The target was the 3-hydroxylacyl-ACP dehydratase from Rhodoferax, possibly represented by a single domain. Its binding site comprised a helix, neighbouring strands and a tryptophan-bearing loop, which a 122-residue nanobody (VHH) contacted mainly through CDR2 and CDR3.

Target sequence: MTIDRAWIQRHIPHQGTMCLLEVVKQWDDTSIQCLAHNHVALDNPLRNTHGLPISAGIEYAAQAMAVHGALLAPVDQLPEVGYLTSVRNVQWWTPRLDNVGAEITIQATRISGNEVSLLYEFSVLCHERLLLRGRAGVMVKPPASPQNLLAPLA

Starting nanobody: QVQLQESGGGLVQAGGSLRLSCAVSGSSVSSNLMGWYRQAPGKQREFVASIFGLLGPAYRDSVKGRFTISRDNAKNTVYLQMNSLKPEDTAVYYCNAIDFGGEEGGTEQDYWGQGTQVTVSS

This is the structural model for those sequences.
């Protein structure tokens, strides 16, 4: 089964240009690899006057973690949305994502956790070029209300 | 130089409300992981709430439904609306920014405000 953009939009709350991931290339119980192409798009919602900053890569990673949670969830359950609680040990090798190439790869691997919180390592690459890596803490319990999942920016 | 300035703390009766503000200079709240932490005397600093990018905010379980984090990108300011306050919410509240604007090959920079005291009387 192909885990494409249509599937992703049904299982995480991000729609339209807010959905950053194009397809899940592969995944297992601990890891996920996704592809994206919209880092070069002028309508990317994370873009600023200087292009798409490398910090946008963390959003790509967070969405990949959310998709991973949805893939691991029981089939009759609403997707669990991961709440990003921390980001640490972040390193980057380019200031921008919009000029690195036509396709980026997002990888995320669970390295520890329990029923309520998980720790992932993540990376963003173009081909074999590592652009960004870090660790993210994610809260996995369902939110108290749908508004917490879709809170508007500002 | 990145600077975070908290305001809005004070003394309030249980059940009351306060809104904390964190004005940021030298960095953009829209590209940072912004958070609120609190520390009561003799206790470890603990997470309260965070907001990042397009994601919904995260909250400590004990404050869900009572506290709301938000940001105003135009004012470069983050807020914590605290409703239905309880004596156990008494603490110094700190604004935190994790900034990713450093040099290539660098790492994230972690910035903290000076804190604002919140005291909830029973």
């Amino acid at each position: 089964m192909t885990i494409d953009r249509a599937w992703i939009q049904r299982h995480i709350p991000h729609q339209g240009t807010m959905c950053l991931l194009e397809v899940v290339k592969q995944w297992d119980d601990t890891s996920i690899q996704c592809l994206a192409h919209n880092h070069v798009a002028l309508d990317n919602p994370l873009r600023n006057t200087h292009g798409l900053p490398i910090s946008a890569g963390i959003e790509y990673a967070a969405q990949a973690m959310a998709v991973h949670g949805a893939l691991l969830a029981p089939v009759d359950q609403l997707p669990e949305v991961g709440y990003l609680t921390s980001v640490r040990n972040v390193q980057w090798w380019t200031p921008r994502l919009d000029n690195v190439g036509a396709e980026i790869t997002i990888q995320a691997t669970r390295i520890s956790g329990n029923e309520v919180s998980l720790l992932y390592e993540f990376s963003v690459l173009c081909h074999e070029r590592l652009l960004l890596r870090g660790r993210a803490g994610v809260m996995v319990k369902p939110p108290a209300s749908p508004q917490n999942l879709l809170a508007p920016l500002a | 130089q990145v600077q975070l300035q908290e305001s809005g703390g004070g003394l309030v009766q249980a059940g009351g409300s306060l809104r904390l503000s964190c004005a940021v200079s030298g960095s953009s709240v829209s590209s940072n992981l912004m958070g609120w932490y609190r520390q009561a005397p003799g206790k470890q600093r603990e997470f309260v709430a965070s907001i990042f990018g397009l994601l919904g905010p995260a909250y400590r379980d004990s404050v869900k439904g009572r506290f709301t984090i938000s940001r105003d990108n135009a004012k470069n300011t983050v807020y914590l609306q605290m409703n239905s306050l309880k004596p156990e919410d008494t603490a110094v509240y700190y604004c935190n920014a994790i900034d990713f604007g450093g040099e290539e090959g660098g790492t994230e920079q972690d910035y903290w405000g000076q804190g604002t005291q919140v005291t909830v009387s029973s």

All structures and binding outcomes were computed, and none was measured. Residues were numbered sequentially along each chain, without an antibody numbering scheme. Each mutant was made from, and compared with, the working design, meaning the best one so far.

## Mutant 1: L55I

L55I made for a worse predicted binder. In CDR2, L55 had packed against target E59, A62 and L84. Isoleucine kept these contacts and added backbone hydrogen bonds to target H14 and E59, but binder F100 lost its packing on target W92. Branching closer to the backbone may have shifted the fit, although the local contacts did not explain the decline. Leucine was retained.

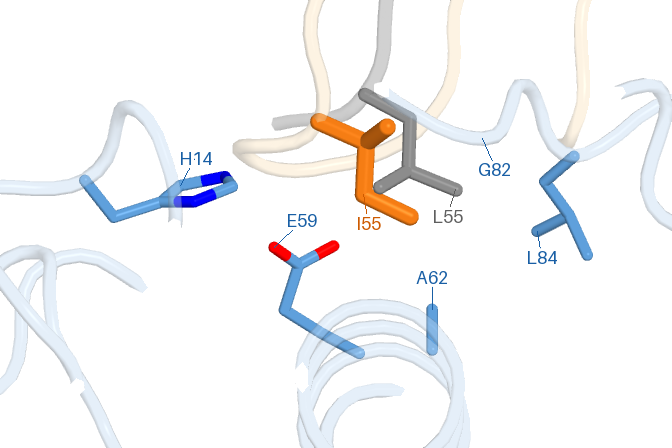
L55I near target H14, E59, A62 and L84, with the old side chain in gray, the new one in orange and target residues in blue. Only one of the repeated predictions is pictured each time, with dashes for its possible hydrogen bonds; the text follows the consensus of the predictions, so the two can differ.

## Mutant 2: L54P

Variant L54P was predicted to be strongly affinity-lowering. L54, in CDR2, had packed on target M18, L46 and E59 and hydrogen-bonded to E59 through its backbone. The mutant could not be placed reliably and was discarded. Proline has less reach, lacks an amide hydrogen and constrains the backbone, any of which could have disrupted these interactions.

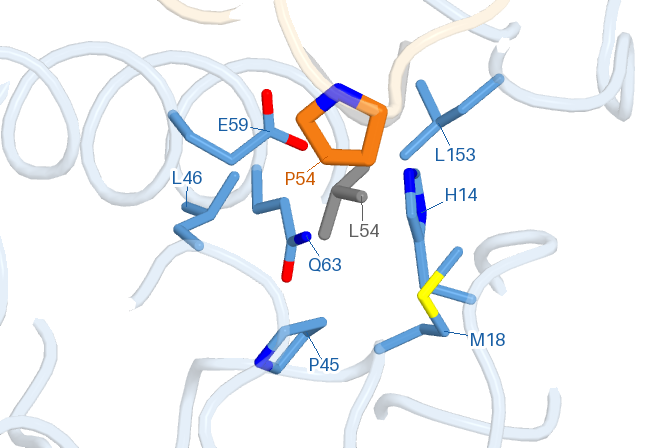
L54P laid onto the earlier design's pose, near target M18, L46 and E59.

## Mutant 3: E108D

For E108D, binding was expected to fall. The CDR3 glutamate had hydrogen-bonded to the backbone of target N89 and V90. Aspartate kept the V90 contacts but lost N89, probably because it is one carbon shorter. Binder F52 also lost its packing on target L84, and binder T107 exchanged its bond to target V90 for packing on Q91. Despite a new bond from binder K64 to target Y83, the mutation was not kept.

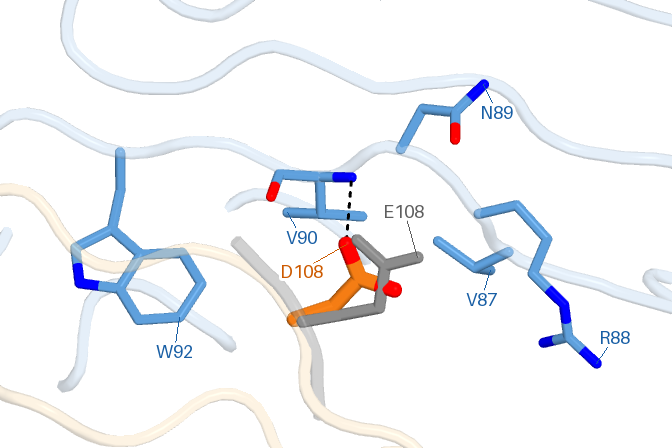
E108D beside target R88, N89 and V90.

## Mutant 4: G106L

G106L was judged far worse for predicted binding. This CDR3 glycine had only grazed target V90, Q91 and W92, and the leucine mutant yielded no dependable complex. The loop may have needed the small size or backbone freedom of glycine here, so G106 stayed.

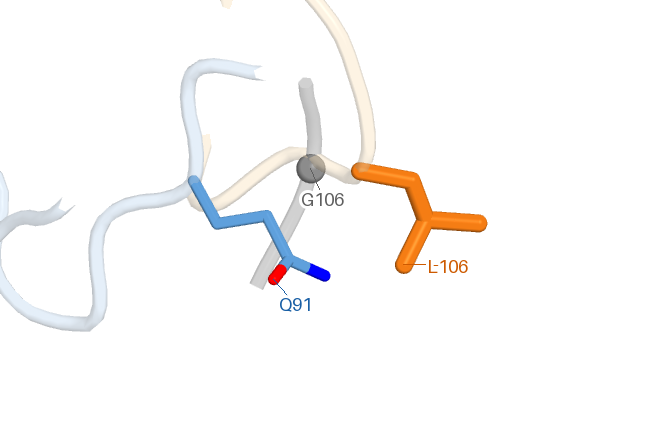
G106L next to target Q91.

## Mutant 5: F100H

For the F100H variant, predicted affinity fell sharply relative to the working design. F100, in CDR3, had occupied a largely hydrophobic patch formed by target S55, I58, V87, V90 and W92. With histidine, the binding mode became uncertain. Its smaller, polar ring was presumably a poor match for this patch, and phenylalanine was retained.

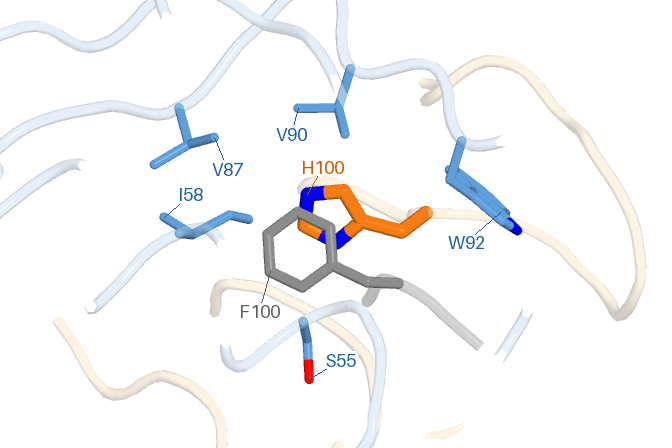
F100H among target S55, I58, V87, V90 and W92.

## Mutant 6: G53Y

G53Y made for a better predicted binder. The CDR2 glycine had made only marginal contact with target E59 and L153. Tyrosine packed on target L46, S55, A56 and E59 and hydrogen-bonded to S55, apparently filling vacant space with a side chain suited to both nonpolar and polar neighbours. Binder F52 gained packing on target E59, while binder E108 lost its main-chain bond with target V90. This mutant became the working design.

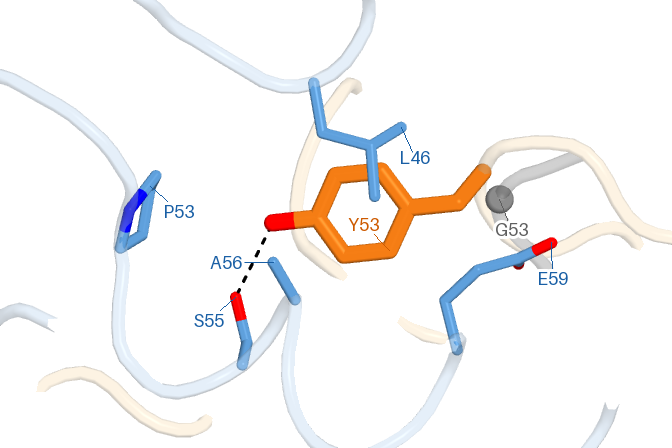
G53Y with target L46, S55, A56 and E59.

## Mutant 7: F52Y

Variant F52Y was classed as strongly affinity-lowering in the prediction. F52, in CDR2, had rested against target I58, E59 and L84, whereas the tyrosine mutant had no reliable pose. The added hydroxyl may have been crowded or buried without a hydrogen-bond partner. The mutation was dropped.

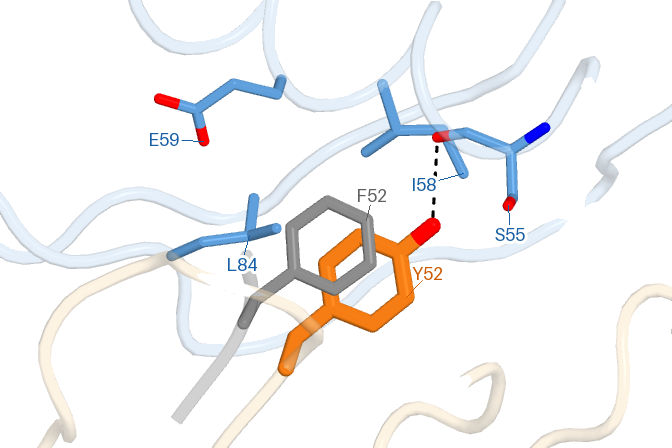
F52Y near target I58, E59 and L84.

## Mutant 8: G56L

For G56L, binding was expected to rise. Glycine at this CDR2 position had scarcely reached target Y83, whereas leucine packed on both Y83 and P13. Covering these two rings with a nonpolar side chain probably outweighed the loss of the hydrogen bond from binder T107 to target V90. G56L joined G53Y in the working design.

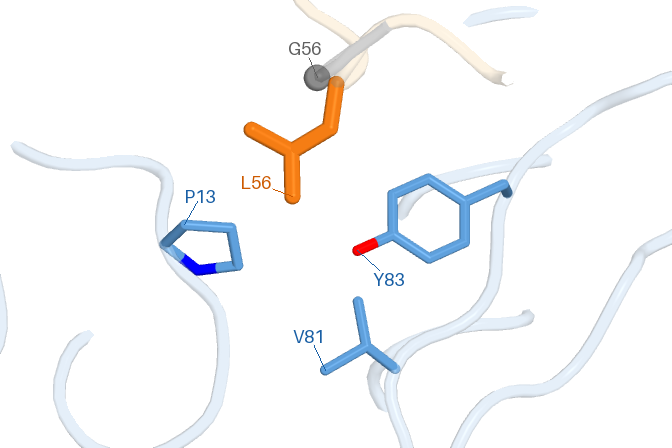
G56L beside target P13, V81 and Y83.

## Mutant 9: L56I

L56I made no appreciable difference to predicted binding. Isoleucine packed on target P13 and Y83 just as leucine had, suggesting that this position needed hydrophobic bulk but was tolerant of its branching. The working design kept leucine.

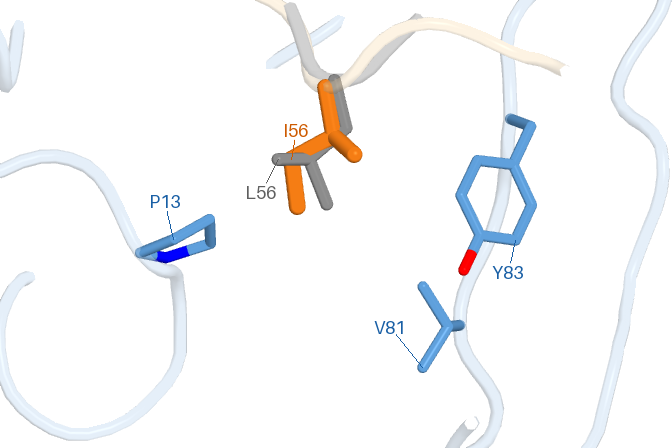
L56I beside target P13, V81 and Y83.

## Mutant 10: G102I + G105I

For the G102I + G105I variant, predicted affinity rose relative to the working design. Both positions lay in CDR3. G102 had brushed target W92 and P95, and I102 made only faint contact with P95. At position 105, a main-chain hydrogen bond with target W92 gave way to isoleucine packing on W93. Further packing appeared between binder F47 and target M139, binder I98 and target V87, and binder E103 and target W92.

Added nonpolar contact or a less flexible loop could have accounted for the gain, but neither mutation was tested alone. Both were carried forward.

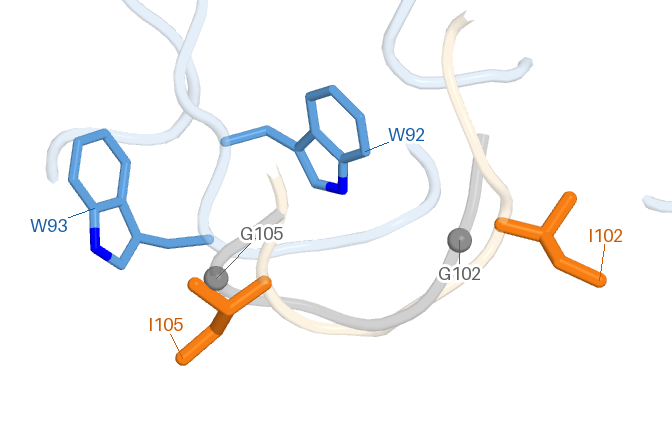
G102I + G105I with target W92 and W93.

## Mutant 11: S31L

S31L made for a weaker binder in the model. The CDR1 serine had lain just within reach of target S55. Leucine packed on target P53, and binder L54 gained a contact with target P45. These added contacts did not account for the decline, and serine was retained.

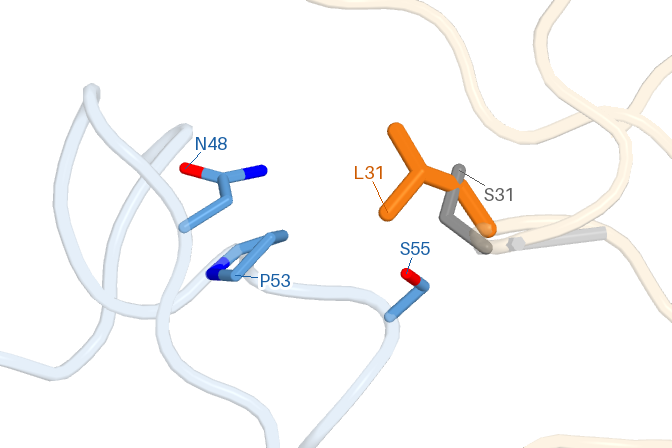
S31L near target N48, P53 and S55.

## Mutant 12: L55G

Variant L55G was predicted to lower affinity greatly. The packing of L55 on target E59, A62 and L84 disappeared, and glycine made no stable contact. Binder Y53 also lost its packing on target E59, and binder L54 lost its backbone bonds to target H14 and E59. Together with L55I, this suggested that both the bulk and the shape of leucine helped to seat CDR2. L55 was kept.

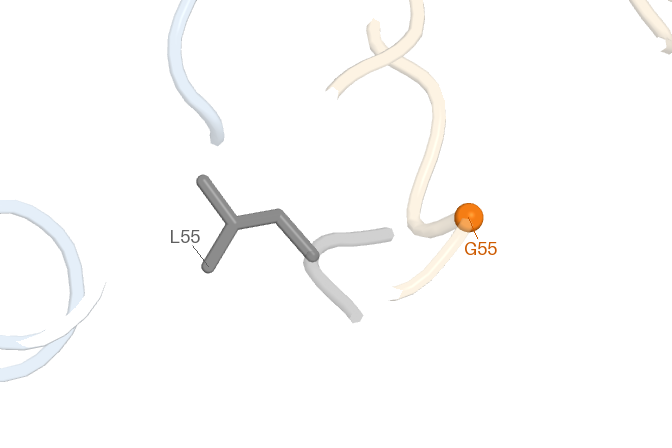
L55G with the old binder laid onto the new pose, where no target residue was close enough to be drawn.

## Mutant 13: L54G

For L54G, binding was expected to fall steeply. Glycine preserved the backbone bond to target H14 but lost the one to E59, along with all packing on M18, L46 and E59. Farther away, binder F47 lost contact with target M139, and the backbone bond from binder Y59 and salt bridge from binder D61 to target K141 both disappeared. As with proline, removing the leucine side chain probably deprived CDR2 of an anchor. The mutant was discarded.

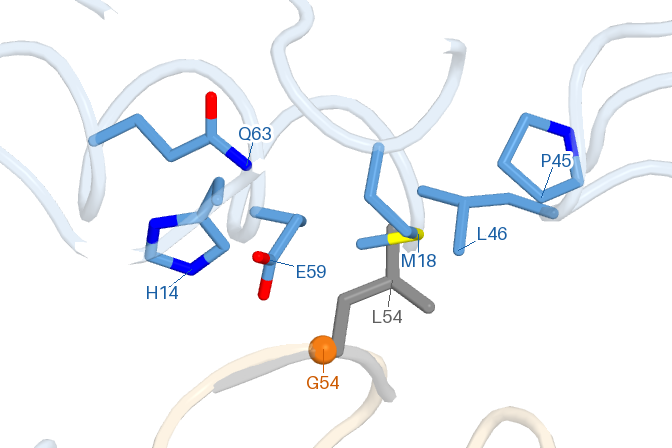
L54G near target H14, M18, L46 and E59.

## Mutant 14: E108D

E108D, now made in the updated working design, was judged worse for predicted binding. Glutamate had packed on target R88 and V90 and bonded to the backbone of N89 and V90. Aspartate lost R88 and N89, while gaining a main-chain bond with V90, and binder T107 picked up packing on target Q91. The repeated result suggested that the charge could not substitute for side-chain length. Glutamate stayed.

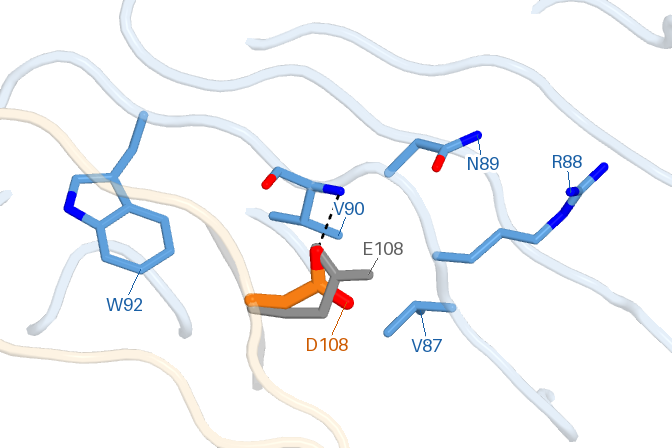
E108D in the updated working design, beside target R88, N89 and V90.

## Mutant 15: F100M + T107L

For the F100M + T107L variant, predicted affinity dropped far below that of the working design. In CDR3, F100 had packed on target S55, I58, V87, V90 and W92, and T107 had regained its bond to the target V90 backbone. No credible pose emerged for the mutant. Loss of the phenyl ring, the threonine hydroxyl or both could have been responsible, and neither mutation was kept.

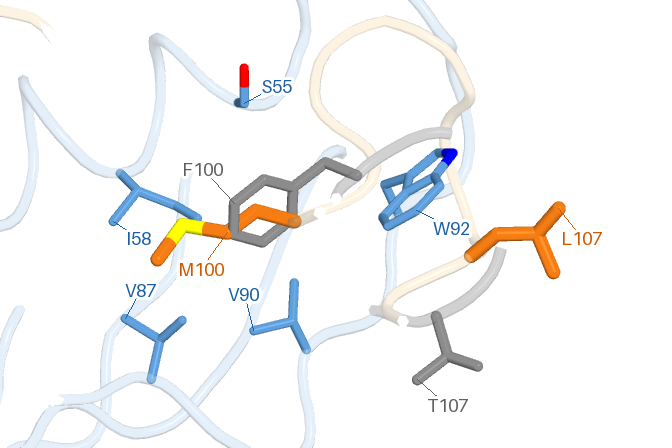
F100M + T107L laid onto the earlier design's pose, near target I58, V87, V90 and W92.

## Mutant 16: E108I

E108I made for a much worse predicted binder. Whereas glutamate had engaged target R88, N89 and V90, the isoleucine mutant could not be positioned with confidence. Its side chain cannot hydrogen-bond to the target backbone. Taken with E108D, this implied a need for both polarity and reach, and E108 was retained.

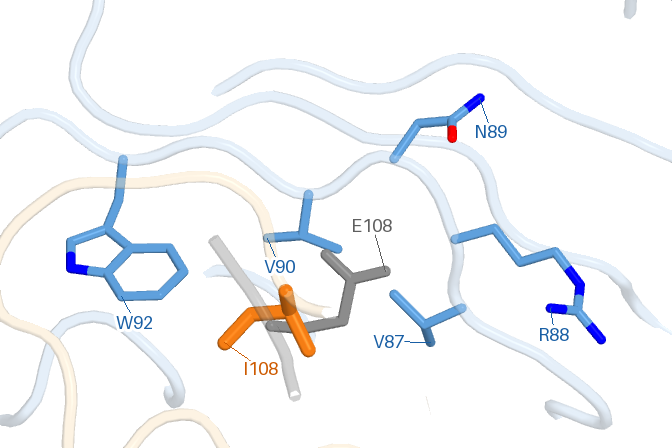
E108I beside target R88, N89 and V90.

## Mutant 17: P57I

Variant P57I was predicted to be strongly affinity-lowering. Both proline and isoleucine at this CDR2 position made only slight contact with target Y83. However, binder F52 lost its packing on target E59 and L84, and binder F47 lost target M139. Binder L56 gained packing on target A62 and binder E108 a main-chain bond with target V90, but these did not compensate. Proline probably acted indirectly by shaping the loop, and it was kept.

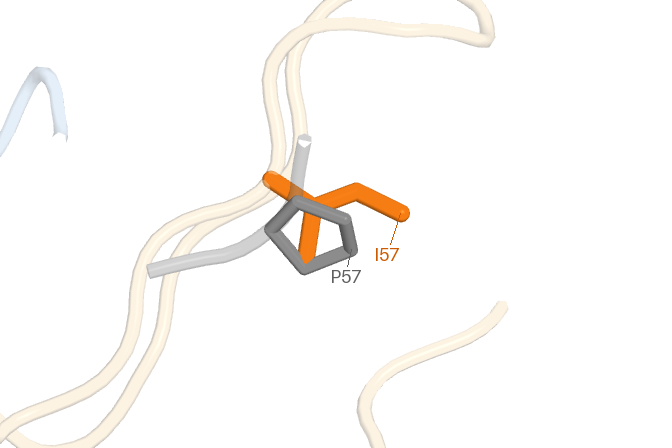
P57I, with no target residue close enough to be drawn.

## Resulting design

The best design was mutant 10, carrying G53Y + G56L + G102I + G105I. It was predicted to bind far better than the starting nanobody, with a confidently modelled interface.

Final sequence: QVQLQESGGGLVQAGGSLRLSCAVSGSSVSSNLMGWYRQAPGKQREFVASIFYLLLPAYRDSVKGRFTISRDNAKNTVYLQMNSLKPEDTAVYYCNAIDFGIEEIGTEQDYWGQGTQVTVSS

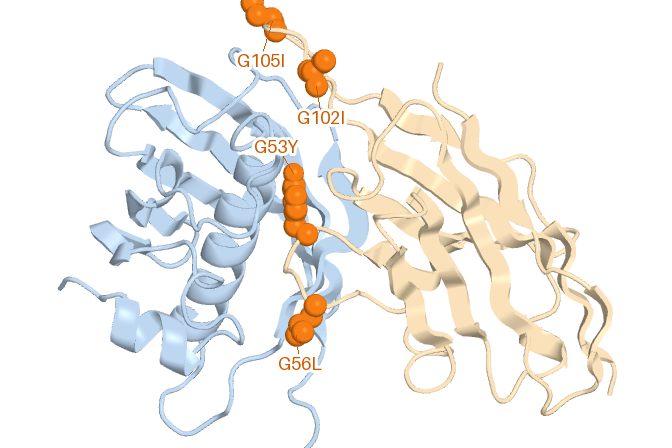
The whole final complex, with the target in pale blue, the binder in pale orange and side chains that differ from the start as orange spheres.

## What the predictions favored

The predictions favored a hydrophobic CDR2 fitted against the target helix around E59 and the strand at Y83 and L84. In the binder, this meant phenylalanine at 52, tyrosine at 53 bonding to target S55, leucines at 54 and 55, and proline at 57. Position 56 accepted either leucine or isoleucine over target P13 and Y83.

In CDR3, they favored phenylalanine at 100 for the patch around target I58, V87, V90 and W92, glycine at 106, and a long, polar glutamate at 108 reaching the target N89 and V90 backbone. Isoleucines at 102 and 105 were supported only as a pair.

Changes to avoid were added polarity at binder positions 52 and 100, loss of leucine at 54 or 55, a shorter or nonpolar residue at 108, leucine at 31 or 106, and isoleucine at 57. Every predicted gain came from replacing glycine with a larger side chain, but only where the target and the loop appeared to have room for it.